Mutating an antibody against a YCII-related protein

The target is a YCII-related domain-containing protein from Acidimicrobiaceae, possibly just one domain of it. The binder is an antibody Fv with a heavy and a light chain, each numbered sequentially. All structures here are models, so every effect on binding is a prediction, not a measurement.

Target: MRVIVHLTPGPNWIDGKSVYEQGEPMEAHLASMRRHYDEGSLLLGGPYEGHNGGIAVLEVNDLRHAAIIMNEDPGVVAGVLVYELRQHVSIFDAFAGVRTDVNVAQLHTATGDL

Starting antibody: VH: DVQLQESGPSLVKPSQTLSLTCSVTGDLFSKLAWSWIRKFPGNRLEYMGYVSVGEKTYYNPSLKSRISITRDTSKNQYYLDLNSVTTEDTATYYCANWNLDYWGQGTLVTVSA VL: DIVLTQSPATLSVTPGNSVSLSCRASQSVSVQLHWYQQKSHESPRLLIKAMAILQSGIPSRFSGSGSGTDFTLSINSVETEDFGMYFCQQSRRRLFTFGGGTKLEIK

Folding the sequences together gives this model.
């Protein structure tokens, strides 16, 4: 299952500072994300250019697995980051080496009830 | 481990300010943001707001003109001030950490003449 | 505001039977729906975090399921200590909101 994680500043985010200037909770978050990357659960992650926030793309068994990853995340635990999860149906997916020729008329058939 | 305890008056007169203190034990106070919640008669819960480590605040829009949440890290305490109370502010008031994992015991505040 | 609607308002059960409590959100909260128990004269106690994560010290007869707008708290083989109020709460938005509660009582 592919899950998109949007990460945004939480209540303990230091305003006016970059993602790199948030201190120990952010360093621990990055270490945690590195572990998930090395284990294959994180496909892509990083901060938005010019924004206070970031994205992670997870490959997990289900939403419960994604929720566990994010609720144990040190940046989330410390209140520096908050997260939003969305399950993703990947029609175009270079990570899996799959190419699809879905057009607009076929979209709901390929992805169900879009 | 964290323990929270609310303290303050149990009776407040209309138009006065309701002032409560939350005392936090353990080593998490300086690391977390802290919330106030209240429960009205009839079991309705209302989130009131939080104060962050950096003393940033968020307030429920329905309370924004009347509420103040502050903290004192040297005392491991944070505070609720609710101005211009009416009998409709009669509730049990709880302190909690920001994401509501840990709650205090609650304190009933009655607003009456 | 995200409105959480709990049903039923009251659920009467004989100890030993299983029950399910419902929470419906007015808009998607994704996985960010939490369950609390509150017994008489006690503070709320977190049972289930983020739809399904059982908290430490909570009996395994409690479980959570659902996502998006429809969530369920299940209690297998209800015990007499389980009677009380149950609330759902969402954290998708900074303005946290709570359901109206379900009272679990002895039949």

The target's site includes a loop from G10 to D15, helical residues between L63 and A78, the adjoining G79, and a strand from V82 to L85. At the start, the heavy chain mainly holds the loop, while the light chain covers the strand and the helical surface from L63 to N71. Antibody residues are always marked heavy or light; unmarked residues are the target's. Each trial mutates the template, meaning the best design so far.

Trial 1. Does heavy S52->Y + heavy W98->M increase binding, decrease it or leave it unchanged?

Prediction: A large decrease. In the template, heavy S52 in CDR-H2 touches P11 and hydrogen-bonds to its backbone, while heavy W98 in CDR-H3 lies against P11, G79 and V82. The variant cannot be placed reliably, so its contacts are unknown. Tyrosine may crowd the loop, and methionine lacks tryptophan's broad, flat face; either could be responsible.

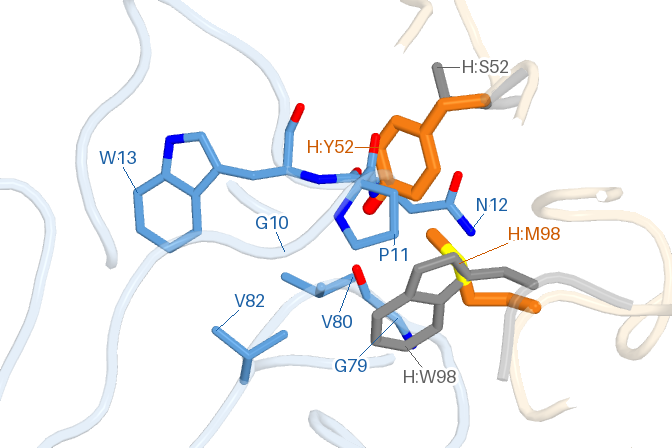
Heavy S52->Y + heavy W98->M overlaid on the template's pose near P11, G79 and V82, with old side chains gray, new ones orange and target residues blue. Dashes in these pictures mark polar contacts in a single prediction; the text counts only contacts that most of the models share.

Trial 2. Is binding lost with heavy Y50->S + light Q32->I?

Prediction: Yes, it declines sharply. Heavy Y50 rests on P11, and light Q32 in CDR-L1 touches Y83 and hydrogen-bonds to its backbone. No dependable binding mode emerges for the variant. Serine removes an aromatic surface and isoleucine's side chain cannot hydrogen-bond, so both halves of the interface may suffer.

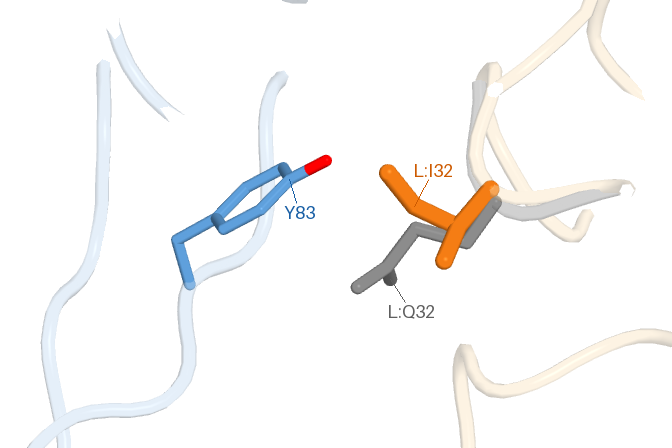
Light Q32->I overlaid on the template's pose beside Y83.

Trial 3. Is the heavy A33->P + light R92->F variant likely to gain or lose affinity?

Prediction: Likely to gain. In CDR-H1, heavy P33 keeps alanine's contact with P11 and also reaches N12. In CDR-L3, light R92 forms a salt bridge with E84 but sits near the like-charged R86; phenylalanine stays against E84 with neither charge interaction. A closer loop fit or relief from repulsion could explain the gain. Both mutations enter the template.

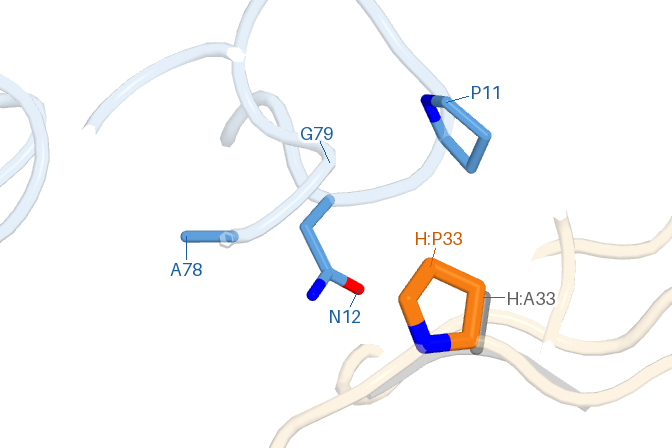
Heavy A33->P with P11, N12, A78 and G79.

Trial 4. Is light Q32->F + light A52->L bad news for binding?

Prediction: Yes, very bad news. Light Q32 bonds to the Y83 backbone, and light A52 in CDR-L2 touches R64. The variant's position on the target is uncertain. Phenylalanine, like isoleucine before it, cannot supply glutamine's hydrogen bond, though this pair alone does not clear the leucine.

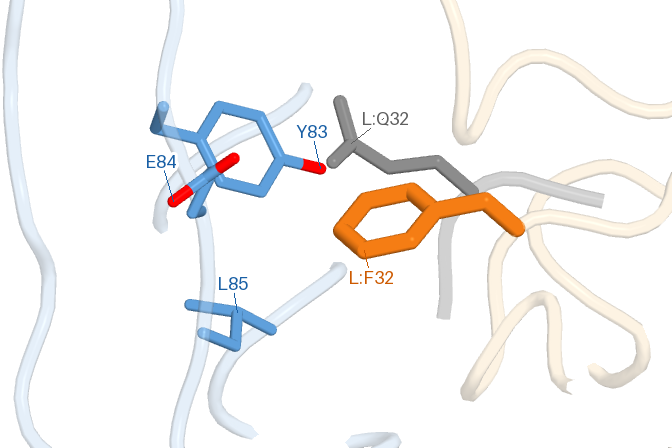
Light Q32->F near Y83, E84 and L85.

Trial 5. How would you classify binding after heavy S52->G + heavy N99->R: increased, decreased or unchanged?

Prediction: Increased. Heavy N99 in CDR-H3 has no lasting contact, whereas arginine hydrogen-bonds to N71 and its backbone and lies along V76 and V77. Heavy G52 gives up serine's hydrogen bond and only grazes the loop, but heavy V53 gains a backbone bond to P11, heavy K56 bonds to the G10 backbone, and heavy P33 reaches G79. Glycine may let the loop settle closer while arginine extends the interface. Both are carried forward.

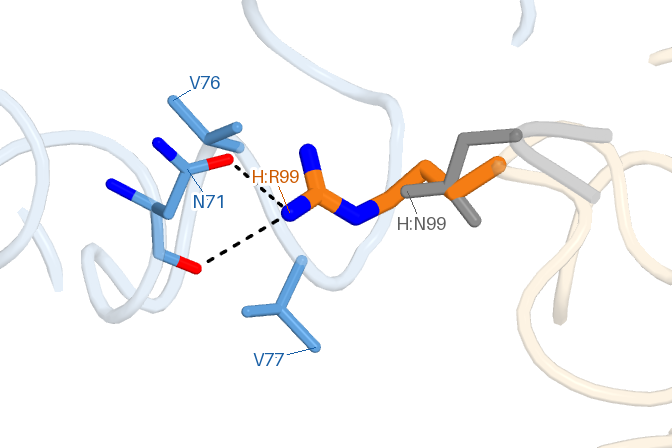
Heavy N99->R with N71, V76 and V77.

Trial 6. Does heavy Y50->P + heavy R99->V cost the antibody binding?

Prediction: Yes, a great deal. Heavy V99 loses arginine's contacts with N71, V76 and V77, probably for lack of reach. Heavy P50 still touches P11, but CDR-H2 engages differently. Heavy K56 loses its bonds to the G10 and W13 backbones, and heavy E55 approaches the like-charged D15. New backbone bonds to P11 and D15 apparently do not compensate.

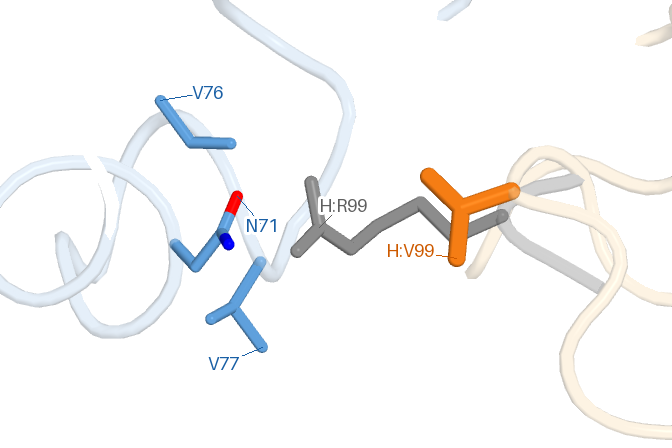
Heavy R99->V with N71, V76 and V77.

Trial 7. Should affinity rise or fall with light S30->N + light A52->L?

Prediction: Likely neither; it probably holds. In CDR-L1, light N30 keeps serine's bond to the L85 backbone and adds contact with E84 and L85. Light L52 keeps a backbone bond to R64 and leans on L63 and R64. Light V31 trades A67 for Y83, light M51 leaves R64, and heavy V53 loses its bond to P11, so gains and losses may cancel. The template stays. Leucine's tolerance here points to light Q32->F as the likelier problem in trial 4.

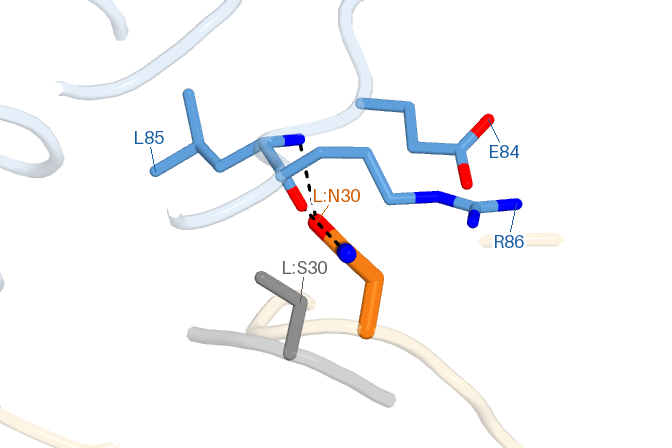
Light S30->N with E84, L85 and R86.

Trial 8. May I ask whether light K49->T + light I53->S is bad news for binding?

Prediction: Yes, severely so. Light K49, a framework residue, touches N71, and light I53 in CDR-L2 covers A67, I68 and N71. Threonine merely brushes N71, and serine hardly reaches I68. These short polar side chains probably leave the partly hydrophobic helix face uncovered.

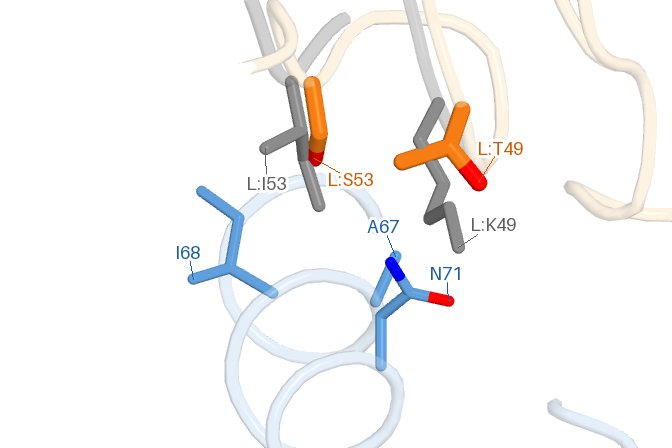
Light K49->T + light I53->S with A67, I68 and N71.

Trial 9. With light M51->A + light F92->L, is binding increased, decreased or unchanged?

Prediction: Decreased. Light M51 in CDR-L2 lies against L63 and R64, but alanine makes no consistent contact, and light V31 also loses A67. Light L92 still touches E84, as phenylalanine does. The missing methionine is the more visible loss, although the smaller leucine may contribute.

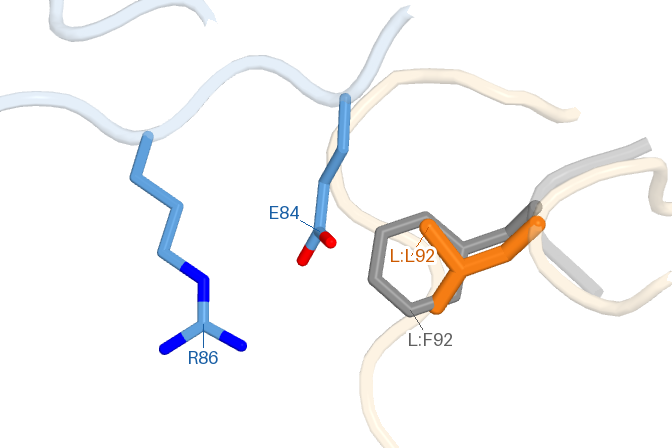
Light F92->L with E84 and R86.

Trial 10. Is binding lost with heavy L100->Q + light S30->N?

Prediction: No, it is roughly preserved. Heavy position 100 in CDR-H3 does not engage the target as either leucine or glutamine. Light N30 again keeps the L85 backbone bond and adds contact with E84 and L85, while light V31 swaps A67 for Y83. The extra contact brings no clear benefit, and the template stays.

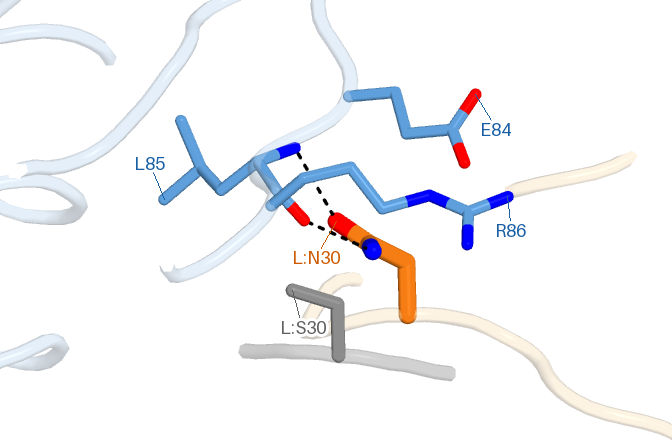
Light S30->N beside E84, L85 and R86.

Trial 11. Is the heavy P33->S + heavy V53->Y variant likely to gain or lose affinity?

Prediction: Likely to lose a lot. Heavy P33 fits against P11, N12 and G79; serine keeps P11 and hydrogen-bonds to N12 but leaves G79. Heavy Y53 retains valine's backbone bonds and adds I14. Heavy R99 exchanges its bond to the N71 side chain for one to the V76 backbone. These contacts do not explain so large a drop, though proline's rigidity and nonpolar ring may matter.

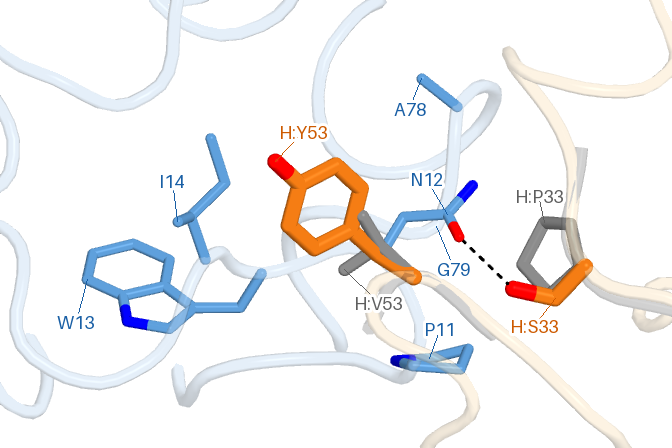
Heavy P33->S + heavy V53->Y with P11, N12, I14 and G79.

Trial 12. Would heavy P33->S + light S30->I be bad news for binding?

Prediction: Yes, very bad news. The mutations remove the proline against P11, N12 and G79 and the hydroxyl at the L85 backbone, and the resulting complex is too uncertain to read. A second large loss with heavy S33 suggests that proline matters, but isoleucine's inability to replace the hydroxyl could also count.

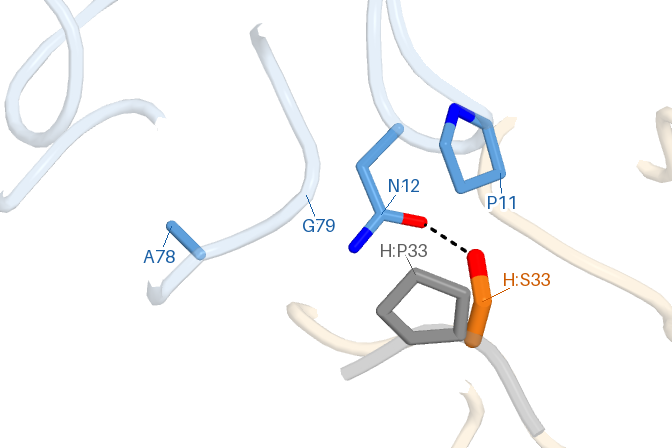
Heavy P33->S near P11, N12, A78 and G79.

Trial 13. Classify the effect of heavy K31->Y + light A52->K on binding: increased, decreased or unchanged?

Prediction: Greatly decreased. Heavy K31 in CDR-H1 and light A52 bond through their backbones to N12 and R64, respectively. The variant finds no convincing placement. Since light position 52 accepts leucine, lysine's positive charge near R64 is a likelier problem than size alone. The tyrosine's share is unknown.

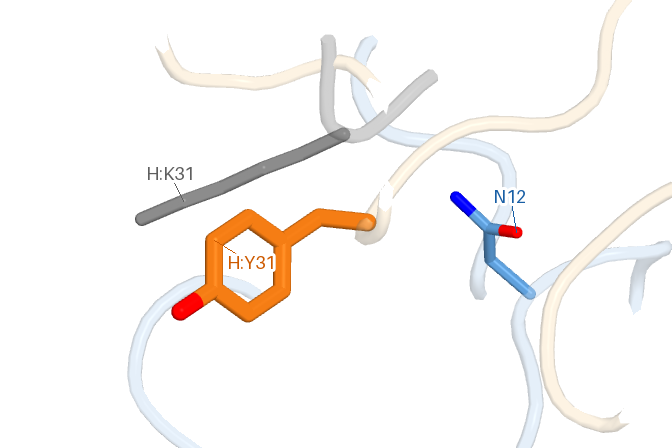
Heavy K31->Y overlaid on the template's pose beside N12.

Trial 14. Does binding suffer with heavy R99->K + light M51->I?

Prediction: Yes, it falls steeply. Heavy K99 keeps the charge but loses the N71 bonds and V77, only skimming V76. Light I51 stays hydrophobic but loses methionine's hold on L63 and R64. Shape seems important, with lysine lacking arginine's branched hydrogen-bonding tip and isoleucine lacking methionine's flexible reach, though the two effects cannot be separated.

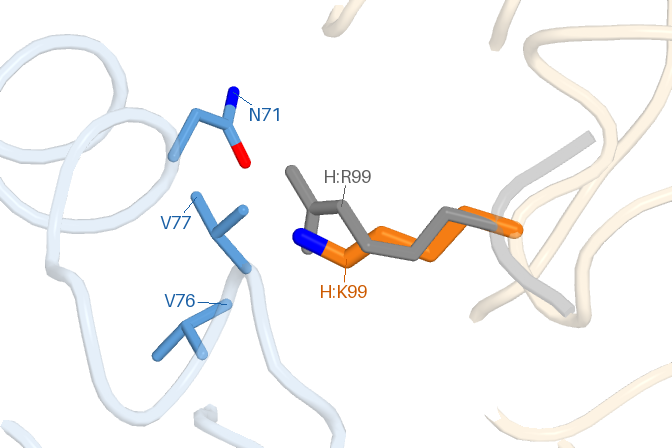
Heavy R99->K with N71, V76 and V77.

Trial 15. Is the light S30->N + light Q55->N variant likely to gain or lose affinity?

Prediction: Likely to gain. Light N30 again adds contact with E84 and L85 while keeping the backbone bond. Light position 55 in CDR-L2 has no stable contact before or after, yet light K49 gains a salt bridge with E72, light A50 meets N71, and light V31 reaches Y83. Meanwhile heavy R99 loses V76 and its bond to the N71 side chain, and light I53 leaves A67. Because earlier pairs containing light N30 are neutral, light N55 may help indirectly by repositioning its loop. Both mutations are kept.

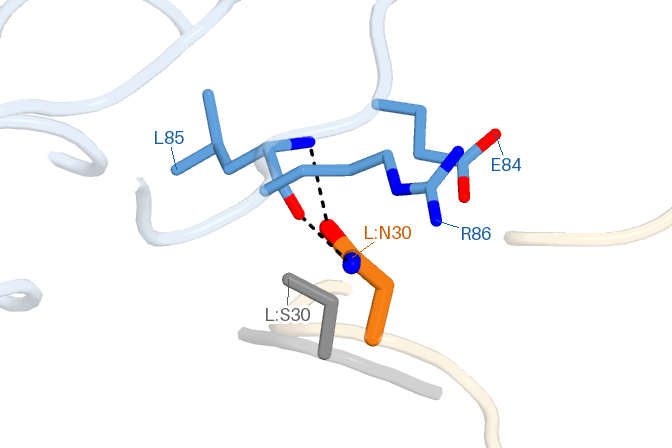
Light S30->N against E84, L85 and R86.

The best design is that of trial 15, carrying heavy A33->P + heavy S52->G + heavy N99->R + light S30->N + light Q55->N + light R92->F. It is predicted to bind far better than the start, with a confidently modelled interface.

Final antibody: VH: DVQLQESGPSLVKPSQTLSLTCSVTGDLFSKLPWSWIRKFPGNRLEYMGYVGVGEKTYYNPSLKSRISITRDTSKNQYYLDLNSVTTEDTATYYCANWRLDYWGQGTLVTVSA VL: DIVLTQSPATLSVTPGNSVSLSCRASQSVNVQLHWYQQKSHESPRLLIKAMAILNSGIPSRFSGSGSGTDFTLSINSVETEDFGMYFCQQSFRRLFTFGGGTKLEIK

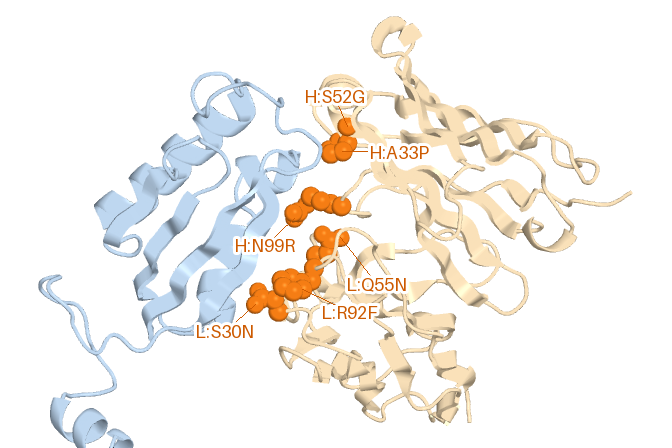
The final complex, with the target pale blue, the antibody pale orange and side chains that differ from the start as orange spheres.

What does this target want? Every trial pairs mutations, so preferences at single positions are inferences. Around P11, the predictions favor proline at heavy 33, aromatic rings at heavy 50 and 98, and a tiny residue at heavy 52. Heavy K31 and heavy V53 provide backbone bonds to this loop, and heavy K56 pairs with D15.

On the helices, they favor arginine at heavy 99 for N71 and V77, methionine at light 51 for L63 and R64, hydrophobic light I53 for I68, and light K49 for E72, perhaps aided by light N55. Along the strand, they favor hydrogen-bonding side chains, glutamine at light 32 and asparagine or serine at light 30, with uncharged phenylalanine at light 92.

The predictions argue against hydrophobic replacements for those strand-binding polar residues, shorter side chains on the helix face, serine at heavy 33, bulk at heavy 52, and added positive charge near R64. Even conservative swaps at heavy 99 and light 51 call for caution.